# Editing a minibinder against a Chloroflexota response regulator

Target sequence: MRAHRRAARDRDHPSPDLGYPRDRMPDPLNGPAKRVVIGEDDEPIAVLLRDAINDQPGYQAVVVADGRKALDGARDGHPDLLILDIMMPGLSGFEVYDRIRADAATATLPVLFISAAVDHFAEDFLRRGITDVIAKPFELNDVLDRVRAICPPAA

Starting binder sequence: MSPLEQSLAFIESIDDPDVARLLARVLRDYVPKSRPSDAELAETLLLFQSYYRYRARRRRERQ

Predicted structure:
């Protein structure tokens, strides 16, 4: 049983984003995909992260461009990994992180930050004990290696 | 070579039509909407170079 559902229910626009299945039910002939929510409002970065992660066997990714939507996706979508930029409309990535960790339902959700000016935010990361951080600009293969390390595929 | 010259060389070298189409779509939509600085545009093209390398690695792994 499973596990299930999701990102489309968190959106109130009927956007023609060619998003991934609104998880009505698990596909019984495939292993469960790891679900990744990406909070990133920079469109070139968002598009390439989503495409590269979706191309990985055993993963499904969706993008939201707003910190509140990232928080809602983490709470309602039950993802296996949350990838966050710091600077987003609505809630910042740190504000999303703090709310995730304060809520028992999401307190253990793995989070990977992808951020510009990592040295500028070093104390913010240190104070929160955050070590899963990749600096912009990045190589996509490094991001994918880190995603697989934090959130290994099923089987 | 300047960042602009490096970016033009990459664009001219793209032999993966899916990368070329995605780049064209992003440049068509991203540039007019966001009006990036030259530095921001160069970072975007570096990210597309990374994407191109990822796809090349992926093709080799499937062989």

The target is a two-component system response regulator from an unclassified Chloroflexota, or possibly one domain of it. The site has a hydrophobic centre, including target P44, I45, L48, F138 and L140, bordered by the acidic target residues D42, E43, D51, D55 and E139. The 63-residue starting binder meets it with helices 2 and 3.

All structures and binding effects described here are computed predictions rather than measurements. Each variant is made from the running best, initially the starting design, and compared with it.

## 1. L47Y + R53E

In binder helix 3, L47 rests against target I45, L48 and F138, and R53 forms a salt bridge with target E139. The pair of edits is predicted to weaken binding greatly and is dropped.

No reliable binding pose emerges. Tyrosine may crowd the hydrophobic centre, and glutamate may repel target E139, but the two effects cannot be separated.

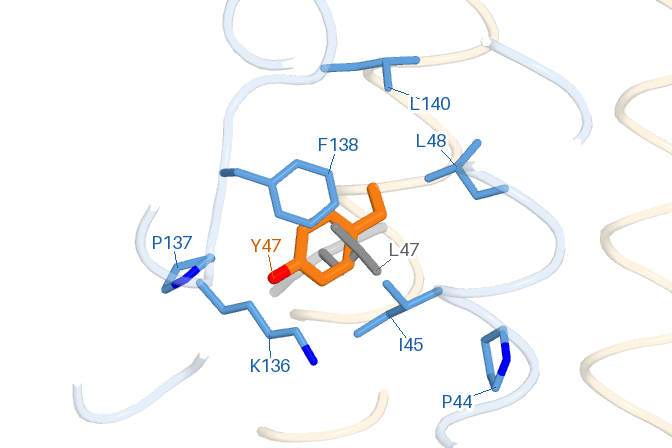
Binder L47Y near target I45, L48 and F138, with the old side chain in gray, the new one in orange and target residues in blue. Here and below, any dashes link polar atoms that lie close in one sampled model; some don't hold up in repeat predictions, and the text doesn't count them.

## 2. A9E + L47Y

Binder A9, in helix 1, has no lasting contact with the target, while L47 lies on the hydrophobic centre. With these edits in place, the binder is predicted to underperform the running best, so neither is kept.

Its placement is uncertain. The tyrosine shared with variant 1 is a plausible cause, although it is never tested alone.

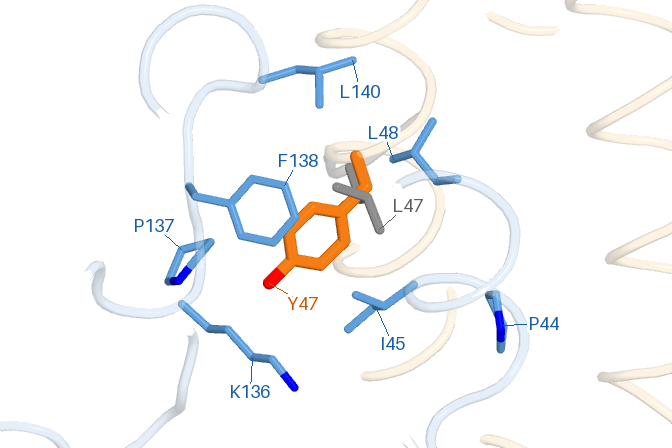
Binder L47Y among target P44, I45, L48, F138 and L140.

## 3. L22F + A42K + T44L + L47S

Binder L22, in helix 2, touches target V47 and L48. In helix 3, A42 has no regular partner, T44 sits against target P44, and L47 covers the hydrophobic centre. For this variant, we'd expect binding to be much weaker than the running best's, and it is discarded.

With four edits and no dependable model of the complex, the loss cannot be assigned to any one residue.

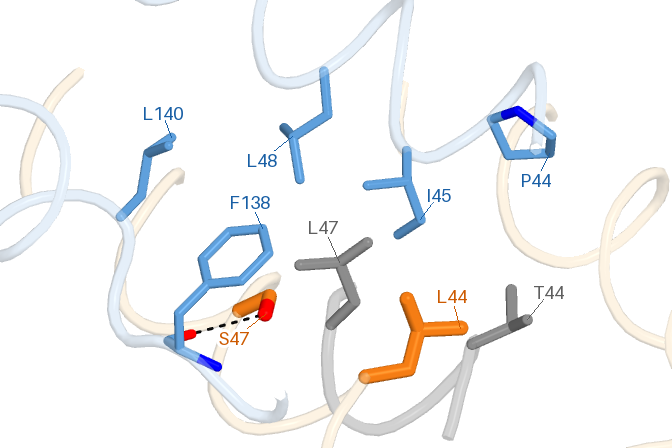
Binder L47S and T44L beside target P44, I45, L48 and F138.

## 4. V26A + R53L

Binder V26, in helix 2, leans on target P44, and binder R53 pairs with target E139. With both edits in place, the target is engaged far worse in the prediction than by the running best, which stays.

The new contacts cannot be read reliably. Alanine probably covers less of the proline ring, and leucine cannot form a salt bridge, so either could contribute.

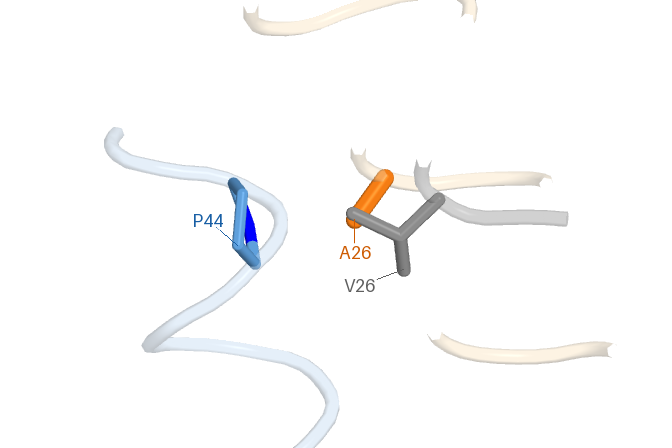
Binder V26A next to target P44.

## 5. R25G + F48N

Binder R25, in helix 2, makes no consistent target contact, and binder F48, in helix 3, lies against target L48. With these edits, affinity is expected to fall sharply, and both are dropped.

The binder finds no well-defined position. Asparagine would put a polar group against a hydrophobic side chain, while glycine may destabilize helix 2.

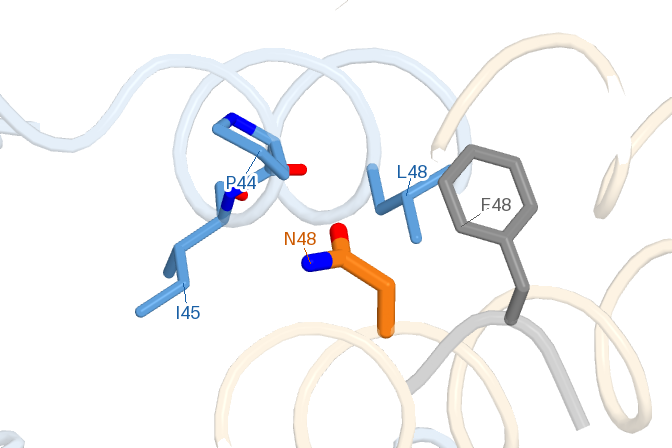
Binder F48N near target P44, I45 and L48, with the variant overlaid on the earlier design's pose.

## 6. F48L + R53E

Binder F48 contacts target L48, and binder R53 offsets the charge of target E139. F48L + R53E greatly weakens predicted binding and is not carried forward.

No trustworthy pose results. This loss and those in variants 1 and 4 all involve replacing R53, which suggests that its salt bridge matters. The smaller leucine may also cover the target less well than phenylalanine.

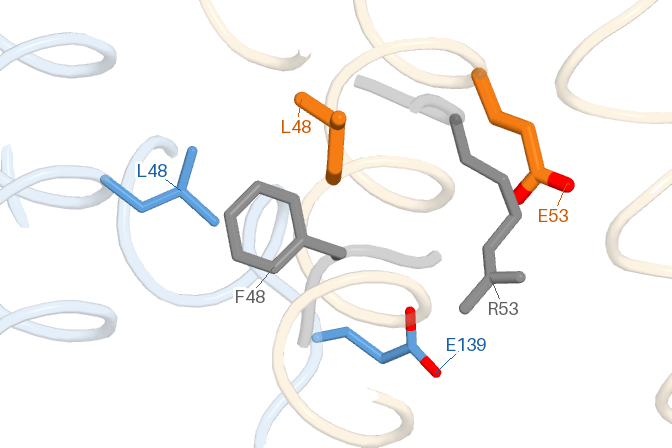
Binder R53E and F48L with target E139 and L48.

## 7. T44V + L47A

Binder T44 touches target P44, and one helical turn later L47 touches target I45, L48 and F138. With these edits in place, the modelled binder underperforms the running best and is set aside.

The bound arrangement is unresolved. Valine keeps threonine's shape but lacks its hydroxyl, and alanine removes hydrophobic bulk. Together they may unsettle this stretch of helix 3.

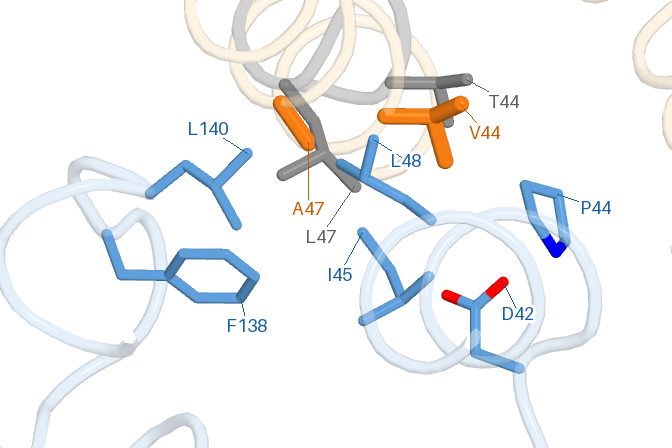
Binder L47A and T44V near target D42, P44, I45 and L48.

## 8. T44M + L47A

The same binder positions change: T44 over target P44, and L47 over the hydrophobic centre. For this variant, we'd expect much weaker binding than the running best's, so the starting design stays.

Again there is no dependable pose. Only residue 44 differs from variant 7, so the larger loss suggests that a long methionine fits beside target P44 less well than a compact valine.

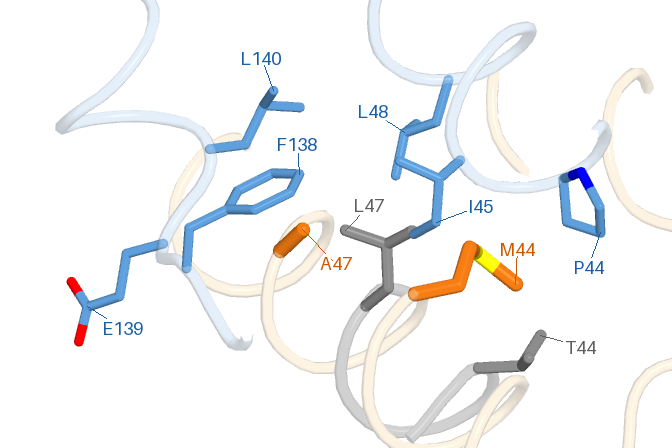
Binder L47A and T44M near target P44, I45, L48 and F138.

## 9. D18E + L47A

Binder D18, in helix 2, has no persistent target contact, and L47 sits on target I45, L48 and F138. With these edits in place, the target is predicted to be engaged better than by the running best. Both are carried forward.

Binder A47 only grazes target I45 and L48, and E18 approaches the like-charged target D51, so the local contacts do not explain the gain. The binder does shift: its L46 gains contact with target P137 and its Y54 with target L140, while its L22 loosens from target L48 and its E43 nears target D42.

The small alanine may permit this reseating. Since it also appears in variants 7 and 8, any benefit seems to depend on keeping T44, adding E18, or both.

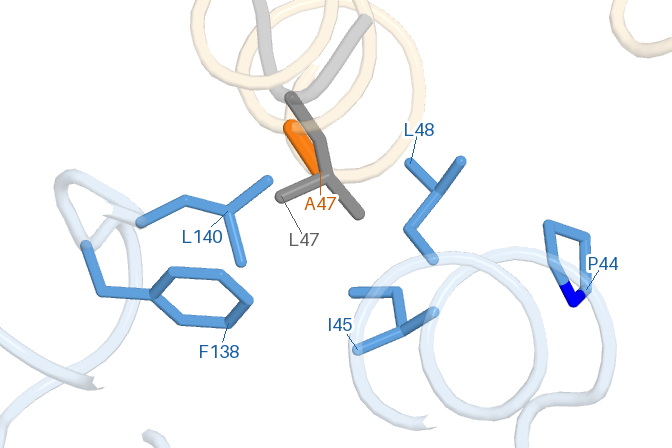
Binder L47A facing target I45, L48, F138 and L140.

## 10. L22F + E43T

Binder L22 now just brushes target L48 and D51. Binder E43, in helix 3, lies against target I45 and K136, close to the negative target D42. With these edits, predicted affinity drops steeply, and the variant is not kept.

In a shifted pose, binder F22 meets target V47 and L48, and binder Y51 rests on target D51. Binder T43 keeps target K136 but loses I45. Added packing and the removal of a like charge do not account for a loss, so the new seating may be less favorable overall.

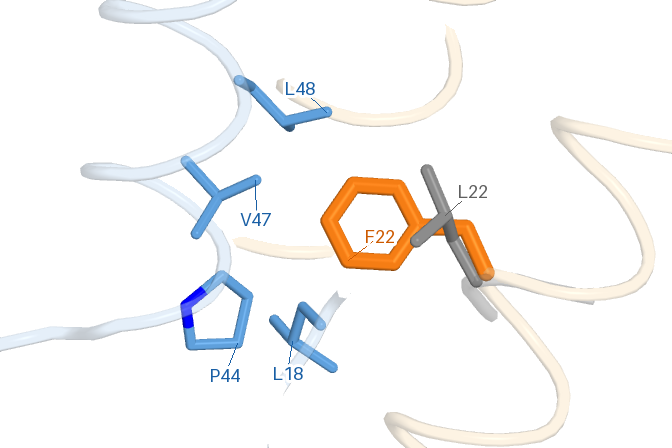
Binder L22F near target P44, V47 and L48, with the old binder overlaid on the new pose.

## 11. V26D + S50F

Binder V26 contacts target P44. Binder S50, in helix 3, hydrogen-bonds to target E139 and the backbone of L140. The edits are computed to weaken binding severely and are dropped.

The binder cannot be placed with confidence. Aspartate would bring a charge against a nonpolar ring, while phenylalanine lacks serine's hydroxyl and may be too large to lie along the target loop.

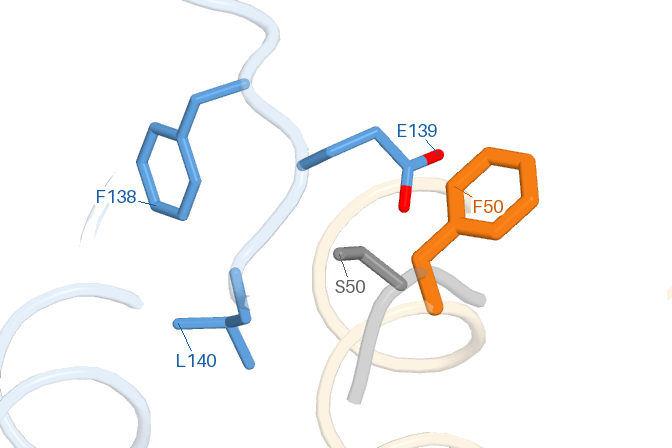
Binder S50F beside target F138, E139 and L140, with the variant superimposed on the earlier design's pose.

## 12. L46Y + R53Y

Binder L46 and R53 flank that same loop, touching target P137 and E139 respectively. With two tyrosines in their place, the binder is predicted to fall far short of the running best, which is retained.

No clear pose is available. Tyrosine cannot replace arginine's positive charge, consistent with the other losses involving R53, and a ring at binder position 46 may crowd the loop.

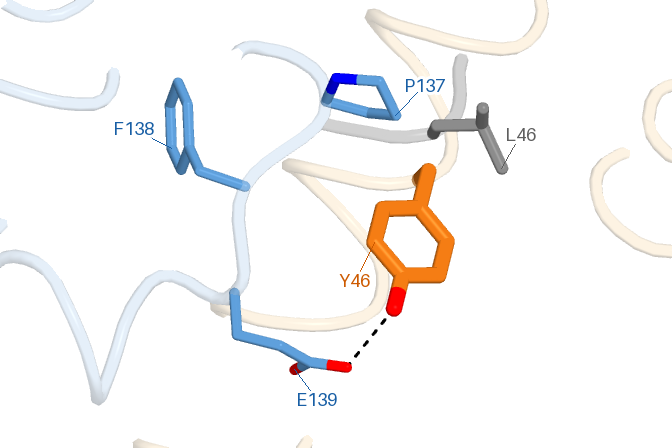
Binder L46Y alongside target P137, F138 and E139.

## 13. E43Y + L46M + S50M + R58N

Along binder helix 3, E43 touches target I45 and K136, L46 touches target P137, S50 hydrogen-bonds to the target loop, and R58 pairs with target D55. We'd expect this variant to bind far more weakly than the running best, and it is discarded.

Its contacts are uncertain. Losing the serine's hydrogen bonds and the arginine's salt bridge could explain the result, but no edit is isolated.

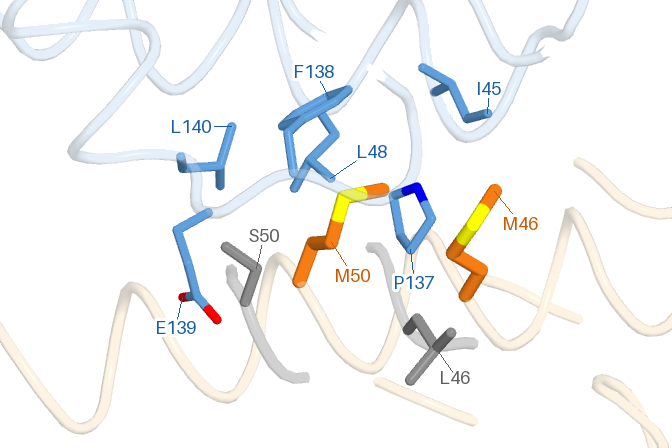
Binder S50M and L46M near target P137, F138, E139 and L140.

## 14. E43T + L46P

Binder E43 rests on target I45 and K136 near the like-charged D42, and binder L46 rests on target P137. With these edits in place, modelled engagement of the target is far better than by the running best. Both are carried forward.

Binder T43 hydrogen-bonds to target D42, and P46 only skims target P137. The pose shifts, adding hydrogen bonds from binder S50 to the target F138 backbone and from binder Y51 to target D51. Binder L23 also reaches target L48.

Trading repulsion for a hydrogen bond plausibly helps, but T43 makes no such bond in variant 10. Proline, usually disruptive in a helix, may adjust helix 3 so that these bonds can form.

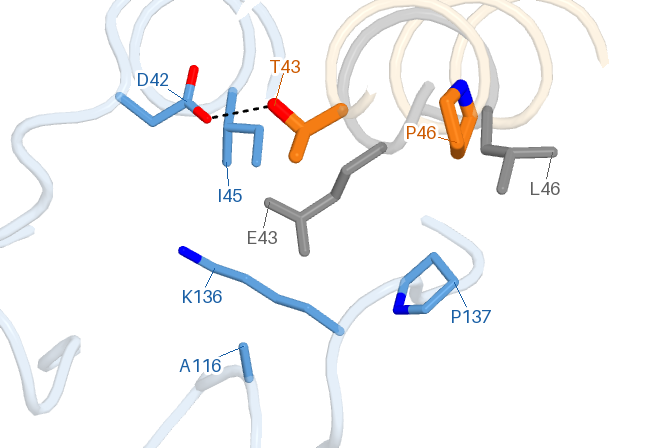
Binder E43T and L46P with target D42, I45, K136 and P137.

## 15. L22F + Y54T + R57H + R62K

Binder L22 lightly touches target L48 and D51. In helix 3, Y54 lies on target A52, L140 and L144 and hydrogen-bonds to D55 and Q56. Binder R57 and R62 form salt bridges with target D145 and D55 respectively. With these edits, affinity is expected to decrease greatly, so the running best stands.

The complex has no settled geometry. Threonine probably cannot span the surface that tyrosine covers, although the other edits may share the blame.

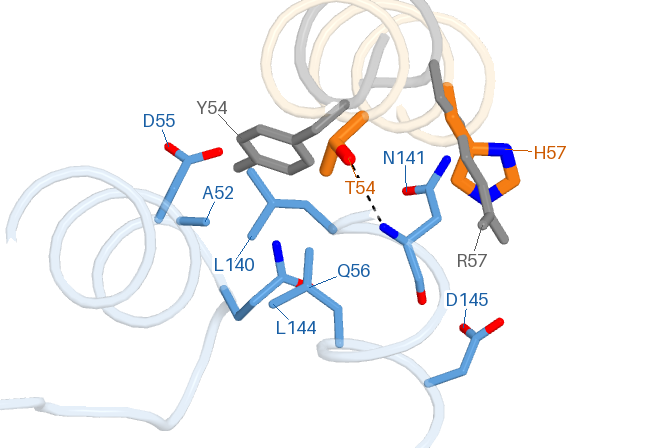
Binder Y54T and R57H among target A52, D55, Q56, N141, L144 and D145.

## 16. S7V + L22F + E40A + R55K

Binder S7, in helix 1, and E40 and R55, in helix 3, have no stable target partners. Binder L22 makes only glancing contact with target L48 and D51. The combination is predicted to strengthen binding and becomes the running best.

Binder F22 settles against target L48 and D51, and K55 forms a salt bridge with target D55, while V7 and A40 make no regular contact. Binder P46 sits more firmly on target P137, but L23 leaves target L48 and R62 loses its salt bridge to target D55.

The ring and the lysine are plausible contributors, though neither is isolated. L22F also occurs in three losing variants, so any benefit probably depends on its surroundings.

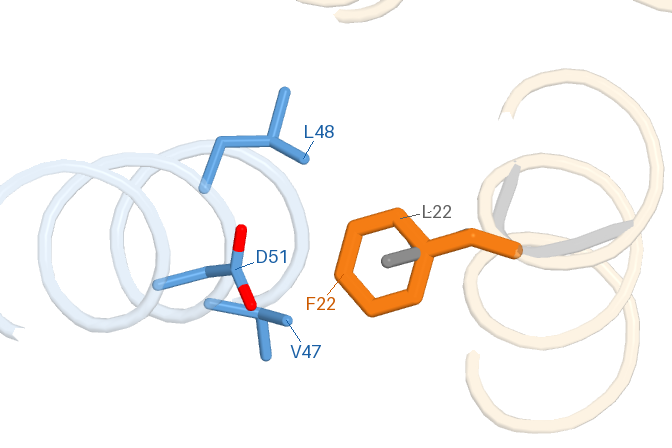
Binder L22F beside target V47, L48 and D51.

## The overall best design

Variant 16 is the overall best and is predicted to bind far better than the start. It carries S7V + D18E + L22F + E40A + E43T + L46P + L47A + R55K.

Final binder sequence: MSPLEQVLAFIESIDDPEVARFLARVLRDYVPKSRPSDAALATTLPAFQSYYRYKARRRRERQ

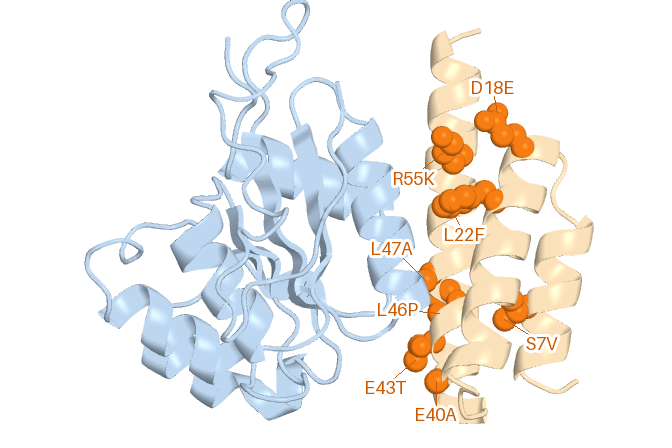
The whole final complex, with the target in pale blue, the binder in pale orange and side chains that differ from the start as orange spheres.

## What this target wants from a binder

The predictions favor nonpolar cover for target P44 and L48. Binder V26, Y30 and a compact T44 surround the proline, and aromatic F22, F48 and Y51 meet the leucine. Tyrosines suit binder positions 51 and 54, where their rings lie on hydrophobic surface while they hydrogen-bond to target D51 and to D55 and Q56, respectively.

At the acidic border, they favor small hydroxyl groups and positive charges: binder T43 at target D42, S50 along the target F138 and L140 backbone, R53 at target E139, and K55 and R58 at target D55. Binder A47 is favored together with E18, and P46 together with T43, apparently by changing how the binder sits.

The predictions disfavor variants that put tyrosine at binder position 46 or 47, enlarge S50, replace T44 or R53, or strip nonpolar bulk from V26, F48 or Y54. Every variant combines edits, so these preferences are inferences that depend on the rest of the design.